# Tuning an antibody against an Anolis EF-hand protein

The target, an EF-hand domain-containing protein from Anolis: MTKTKMETVADNIIDMFHNYSGQSKDSEKDTLDPVEFKKMIEVELPHFVKQVRDPKALENFFAKVDGNKNKHINFEEFMKLFGEFVVLSHEKFHHQEGGPHDHPHHH

The starting antibody Fv: VH: EVQLVQSGAEVKKPGESLKISCKGSGYTDTVFWIGWVRQMPGKGLEWMGVIYLDDSDARYSPSFQGQVTISADKSISTAYLQWSSLKASDTAMYYCARTRVQKTDSGVEYYMDVWGKGTTVTVSS VL: QSVLTQPPSASGTPGQRVTISCSGSSSNIGSNDVYWYQQLPGTAPKLFIYRNNRRPSGVPDRFSGSKSGTSASLAISGLRSEDEADYYCAATDSSTDAVVFGTGTKVTVL

The target site combines helical residues D11, I14, D15, H18, N19 and K39 with loop residues K3, S21–K25 and S27–T31. Every structure and binding verdict here is computed, not measured. Numbering runs sequentially along each antibody chain.

## Round 1: heavy-chain Y to L at position 52, D to N at position 55

Problem: Y52 packs against target S24 and K25 and hydrogen-bonds to K25's backbone, while D55 salt-bridges K25. Should we expect these substitutions to improve binding?

Solution: No, expect a steep decline. No reliable pose emerges, plausibly because K25 loses both a hydrogen bond and a countercharge.

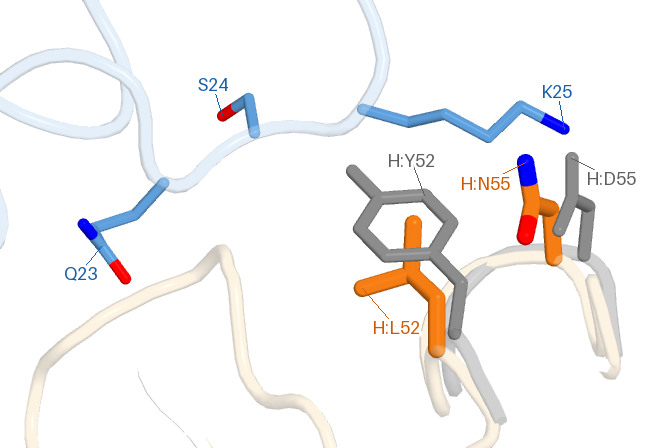
Heavy-chain L52 and N55 overlaid on the earlier pose near target Q23–K25, with old side chains gray, new ones orange and target residues blue. These views use one predicted model apiece and draw its polar contacts as dashes; only those that persist from model to model count as bonds in the text.

## Round 2: heavy-chain D to R at position 105, light-chain R to K at position 51

Problem: D105 salt-bridges target K29, and R51 grazes target H18. Would this variant beat the best design so far?

Solution: No, a predicted setback, with uncertain docking. Arginine may repel the lysine that aspartate attracted.

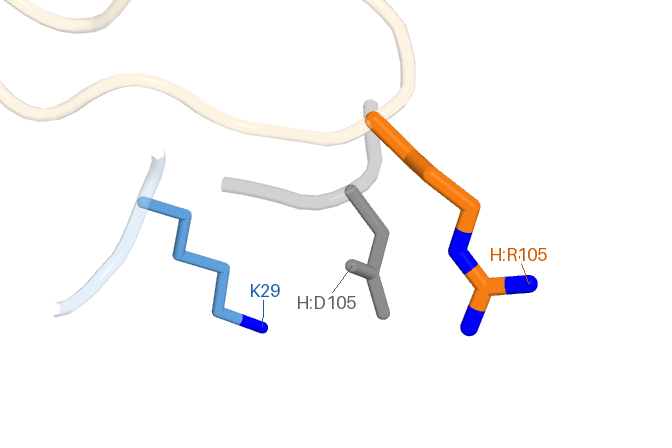
Heavy-chain R105 overlaid on the earlier pose beside target K29.

## Round 3: heavy-chain W to D at position 33, D to W at position 105

Problem: W33 hydrogen-bonds to target Q23's backbone and rests against K25, while D105 pairs with target K29. Will predicted binding hold or change?

Solution: It changes, much for the worse, and the pose is unresolved. Losing the ring, the salt bridge or both could be responsible.

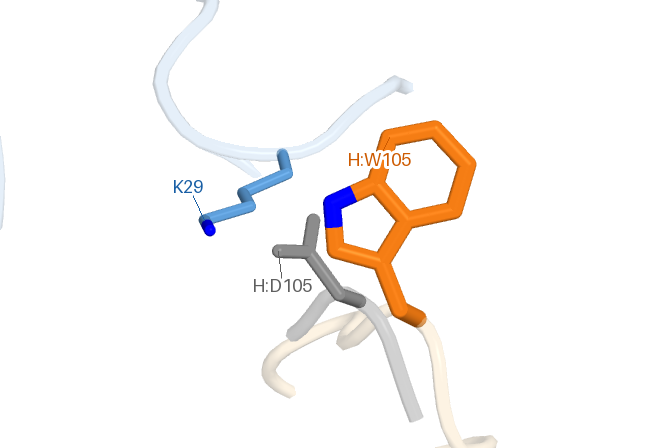
Heavy-chain W105 overlaid on the earlier pose beside target K29.

## Round 4: heavy-chain Y to F at position 27, D to N at position 55

Problem: Y27 leans on target V43, and D55 pairs with target K25. Is the prediction better, worse or a tie?

Solution: Far worse, without a dependable pose. Round 1 also neutralizes D55, suggesting its charge matters, though neither round isolates it.

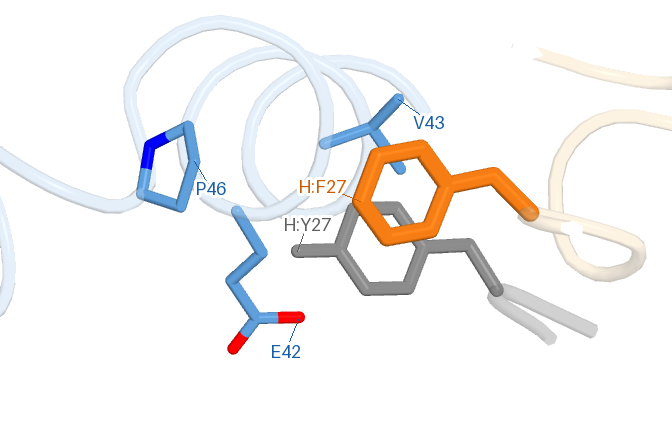
Heavy-chain F27 with target E42, V43 and P46.

## Round 5: heavy-chain V to F at position 31, R to M at position 100

Problem: V31 has no consistent target contact. R100 touches target N19 and Q23 and hydrogen-bonds to N19's backbone. Should we expect an improvement?

Solution: Yes, a large one is expected, and both substitutions carry forward. The pose shifts: F31 meets target V35 and makes a backbone hydrogen bond to K39, while M100 lies along target N19, Y20, G22 and Q23. Heavy-chain D29 gains a salt bridge to target K39. Added nonpolar packing may help, but the credit cannot be divided.

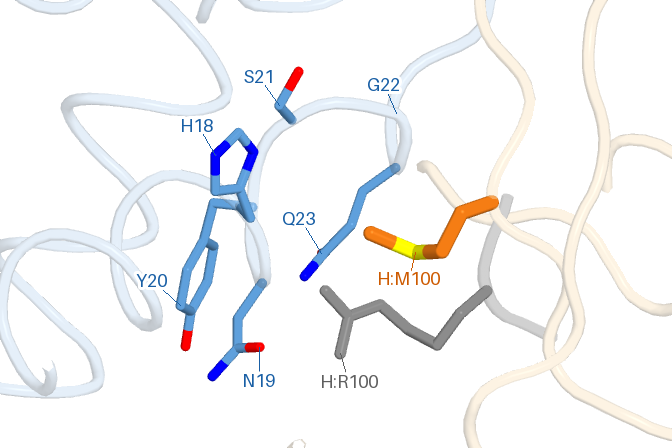
Heavy-chain M100, replacing arginine, with target H18–Q23.

## Round 6: heavy-chain F to L at position 31, Y to W at position 52

Problem: F31 contacts target V35 and K39, while Y52 holds target S24 and K25. Would swapping to this variant help?

Solution: No, a setback is predicted. L31 keeps the backbone bond but loses V35. W52 reaches target Q23 but drops the hydrogen bond to K25. Either loss could outweigh the extra packing.

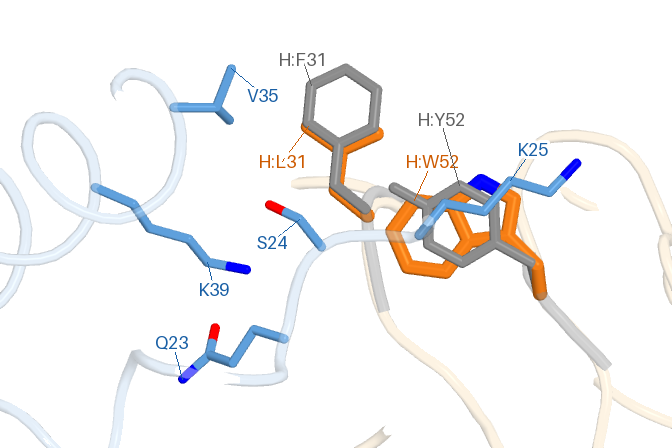
Heavy-chain W52 and L31 with target Q23–K25, V35 and K39.

## Round 7: heavy-chain Y to H at position 52, M to H at position 100

Problem: Y52 again holds target S24 and K25, and M100 lines target N19, Y20, G22 and Q23. Should predicted binding stay intact or change?

Solution: It changes for the better, and both histidines stay. H52 hydrogen-bonds to target Q23's backbone and packs against K25. H100 bonds to target S21's backbone and touches N19. Heavy-chain W33 also gains bonds to target Q23. Compact polar rings seem to suit this exposed backbone.

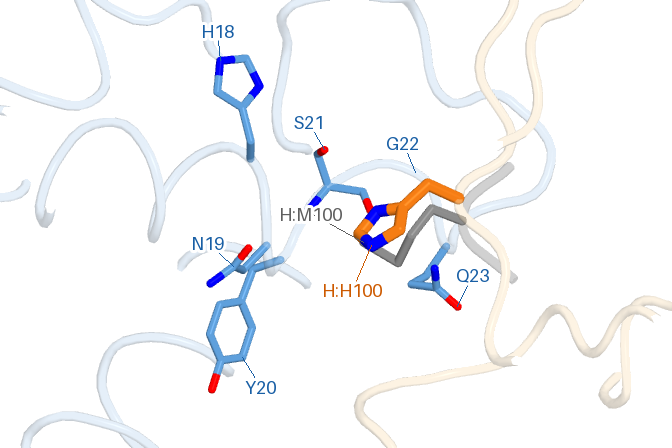
Heavy-chain H100, replacing methionine, with target H18–Q23.

## Round 8: heavy-chain W to V at position 33, light-chain R to V at position 54

Problem: W33 bonds to target Q23 and packs against Q23 and K25, while R54 touches target I14. Better, worse or tie?

Solution: Far worse in the prediction, with no trustworthy pose. Valine probably lacks the reach to replace either residue.

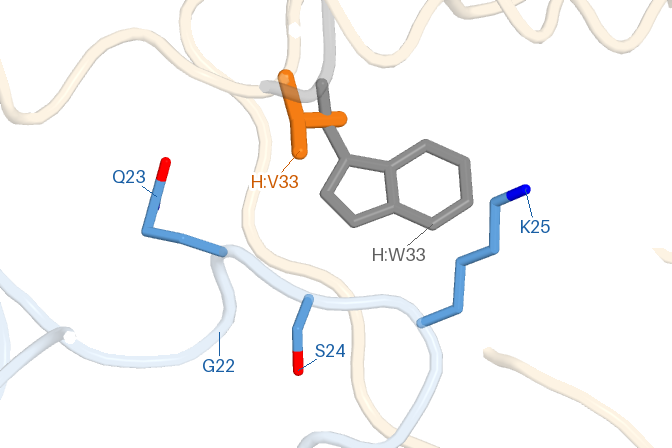
Heavy-chain V33 with target G22–K25.

## Round 9: heavy-chain F to L at position 31, E to I at position 109

Problem: F31 now only brushes target Q23, and E109 salt-bridges target K29. Should we expect better binding?

Solution: No, expect a sharp decline. Docking becomes uncertain, perhaps because isoleucine cannot balance K29's charge, although L31 may contribute.

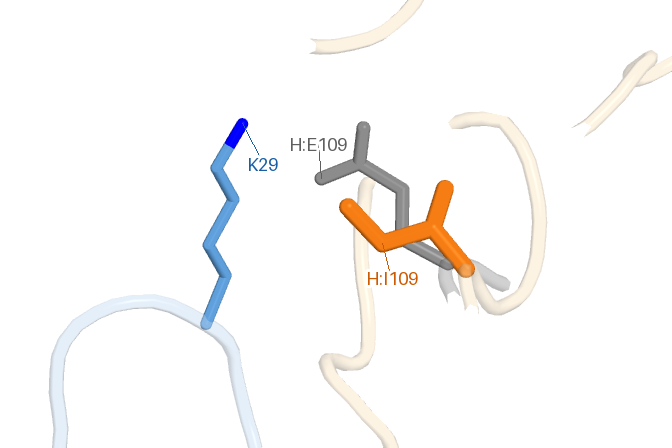
Heavy-chain I109 overlaid on the earlier pose beside target K29.

## Round 10: heavy-chain W to L at position 33, T to N at position 99

Problem: W33 engages target Q23 and K25, and T99's backbone bonds to Q23. Would this variant overtake the best design so far?

Solution: No, a major predicted setback, without a settled pose. All three replacements of W33 fare badly, hinting that its broad ring matters, though each has a companion substitution.

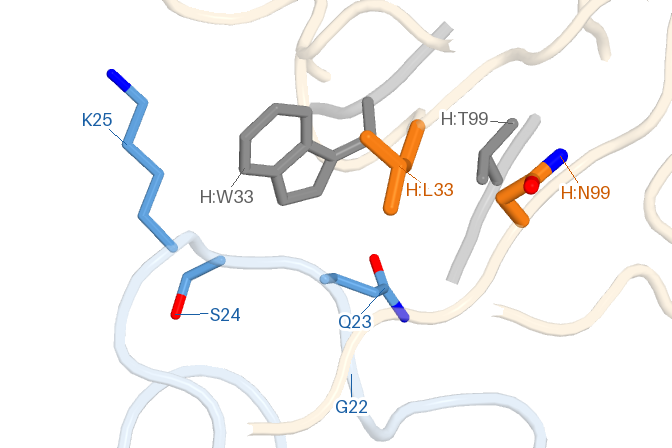
Heavy-chain L33 and N99 with target G22–K25.

## Round 11: heavy-chain V to Q at position 101, K to L at position 103

Problem: V101 makes a backbone-to-backbone bond with target G22, as K103 does with target S27 and K29. Will predicted binding survive unchanged?

Solution: No, it worsens greatly, leaving no convincing pose. These bonds need no particular side chain, so an altered loop shape may be responsible.

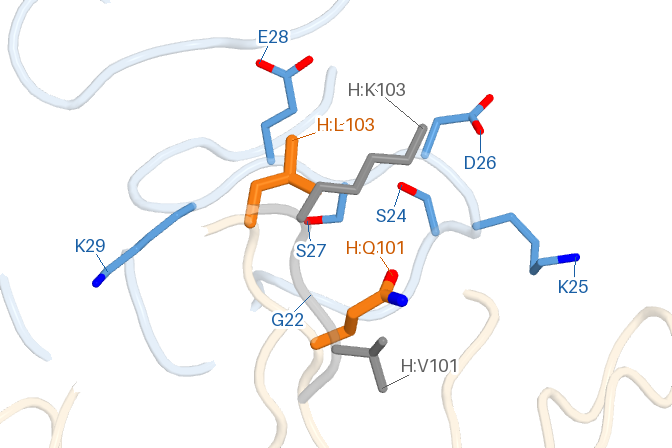
Heavy-chain L103 and Q101 overlaid on the earlier pose near target G22 and S24–K29.

## Round 12: heavy-chain F to L at position 31, D to N at position 57

Problem: F31 grazes target Q23, while D57 packs and salt-bridges with target K25. Is the prediction better, worse or level?

Solution: Far worse. L31 still grazes Q23, N57 hardly reaches K25, and heavy-chain W33 and T99 lose their bonds to Q23. The missing charge is a likely cause, but L31 also features in two earlier declines.

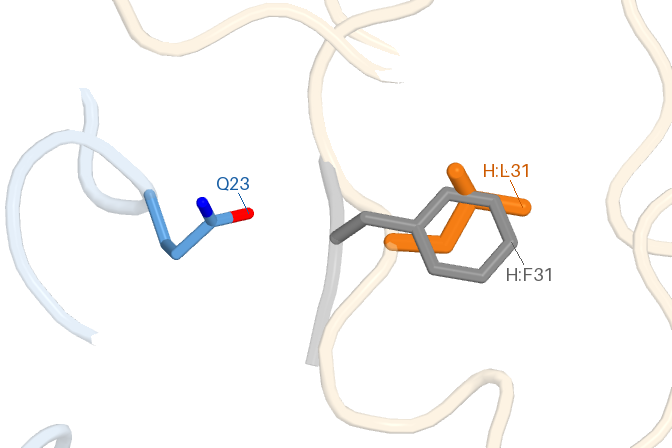
Heavy-chain L31, replacing phenylalanine, beside target Q23.

## Round 13: heavy-chain H to Q at position 52, T to S at position 99

Problem: H52 and T99 both hydrogen-bond to target Q23, and H52 also rests against K25. Should we expect a gain?

Solution: No, expect a large decline. Both bonds persist, but Q52 loses K25, and heavy-chain Q102 loses bonds to target S27, E28 and T31. Hydrogen bonding at position 52 may be insufficient without ring packing.

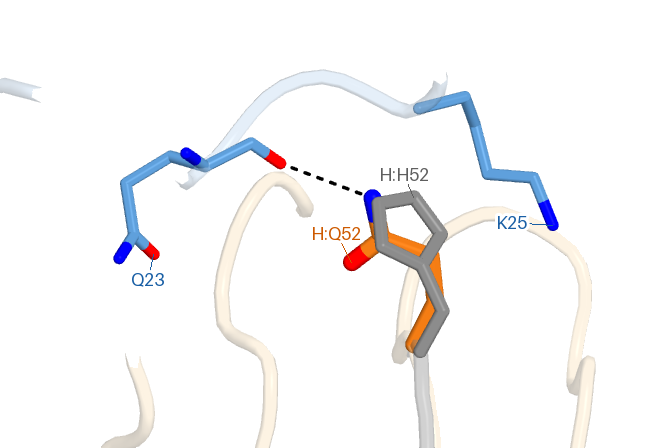
Heavy-chain Q52 with target Q23 and K25.

## Round 14: heavy-chain D to T at position 29, light-chain D to G at position 33

Problem: D29 packs and salt-bridges with target K39, while D33 salt-bridges target K29. Would this swap improve the design?

Solution: No, a severe setback is predicted, and the pose is unclear. Two lysines lose acidic partners at once, a plausible explanation.

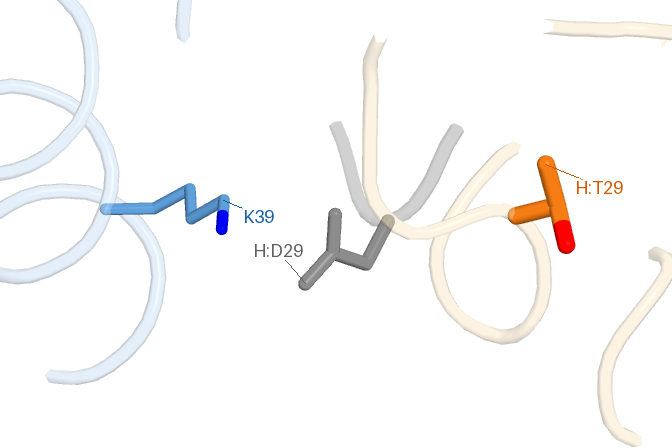
Heavy-chain T29 overlaid on the earlier pose beside target K39.

## Round 15: heavy-chain T to V at position 30, light-chain R to I at position 51

Problem: T30 skims target K39. R51 salt-bridges target D30 but lies against the like-charged K29. Should predicted binding hold or change?

Solution: It holds about level, so neither substitution is kept. V30 packs against K39 and I51 against target H18. New packing and relief from repulsion may offset the lost salt bridge.

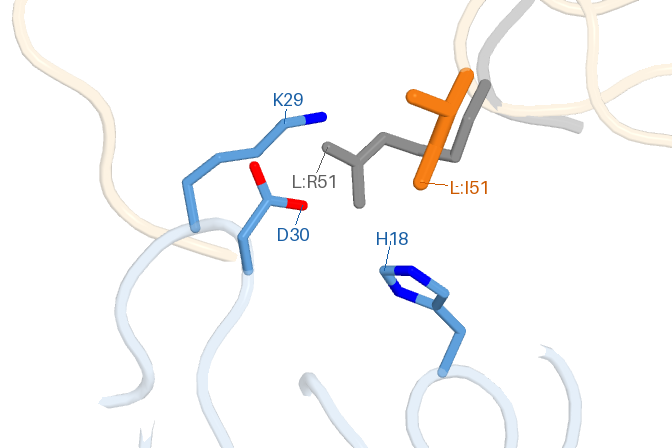
Light-chain I51 with target H18, K29 and D30.

## Round 16: heavy-chain F to M at position 31, F to L at position 32

Problem: F31 brushes target Q23, and F32 packs against it. Better, worse or tie?

Solution: Better in the prediction, and both carry forward. M31 and L32 only graze Q23. Heavy-chain R98 gains packing there, while W33 loses its bond to Q23's backbone. These contacts do not clearly explain the gain.

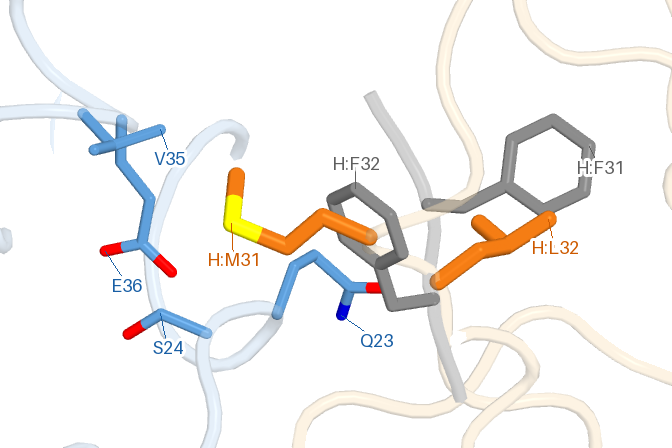
Heavy-chain M31 and L32 near target Q23, S24, V35 and E36, with the old binder overlaid on the new pose.

## Round 17: heavy-chain T to R at position 104, light-chain R to G at position 54

Problem: T104 rests against target K29. R54 salt-bridges target D11 and D15 and touches I14. Should we expect an improvement?

Solution: No, expect a steep decline. Neither new residue keeps a consistent contact. Glycine gives up two salt bridges, and R104 may be repelled by K29.

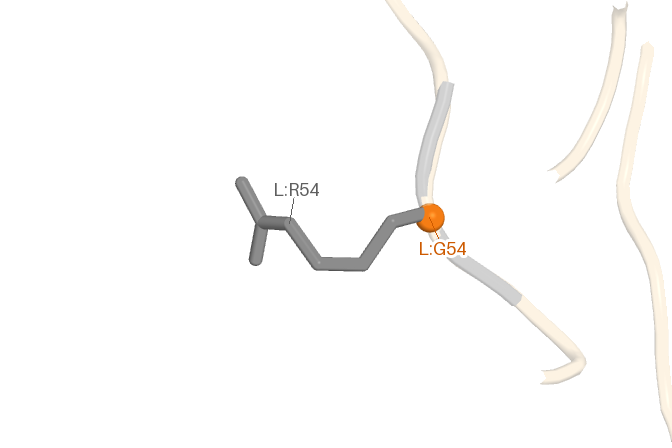
Light-chain G54, with the old binder overlaid on the new pose and no target residue close enough to draw.

## What this target wants

The best design comes from round 16 and carries heavy-chain M31, L32, H52 and H100. It is predicted to bind far better than the start, with a confidently modelled interface.

Its sequence: VH: EVQLVQSGAEVKKPGESLKISCKGSGYTDTMLWIGWVRQMPGKGLEWMGVIHLDDSDARYSPSFQGQVTISADKSISTAYLQWSSLKASDTAMYYCARTHVQKTDSGVEYYMDVWGKGTTVTVSS VL: QSVLTQPPSASGTPGQRVTISCSGSSSNIGSNDVYWYQQLPGTAPKLFIYRNNRRPSGVPDRFSGSKSGTSASLAISGLRSEDEADYYCAATDSSTDAVVFGTGTKVTVL

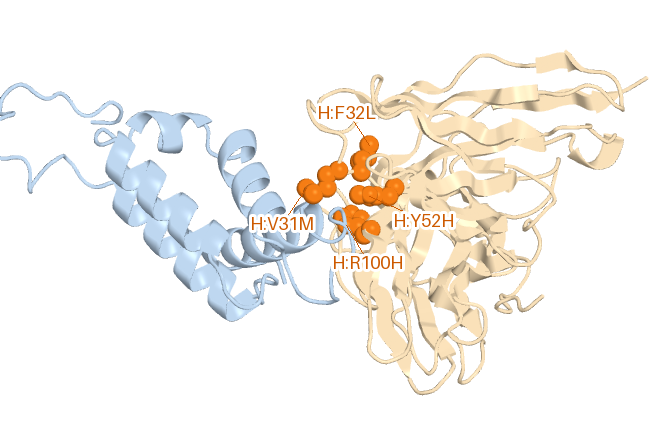
The final complex, with the target pale blue, the binder pale orange and side chains that differ from the start as orange spheres.

Substitutions come in pairs, so individual preferences are inferences. The predictions favor complementary charges: heavy-chain D55 and D57 for target K25, heavy-chain E109 and light-chain D33 for target K29, and heavy-chain D29 for target K39. Light-chain R54 supplies a long, positive side chain for target D11 and D15.

Along the target's loop, they favor tryptophan at heavy-chain position 33 and histidines at 52 and 100, combining ring packing with hydrogen bonds. Heavy-chain residues 99–104 follow that loop, with several backbone bonds and Q102's polar contacts. Methionine and leucine do well together at heavy-chain positions 31 and 32, while heavy-chain 30 and light-chain 51 appear tolerant.

The predictions argue against neutralizing those acids, shrinking heavy-chain W33 or light-chain R54, disturbing heavy-chain V101 and K103, placing leucine at heavy-chain position 31, or adding positive charge near target K29.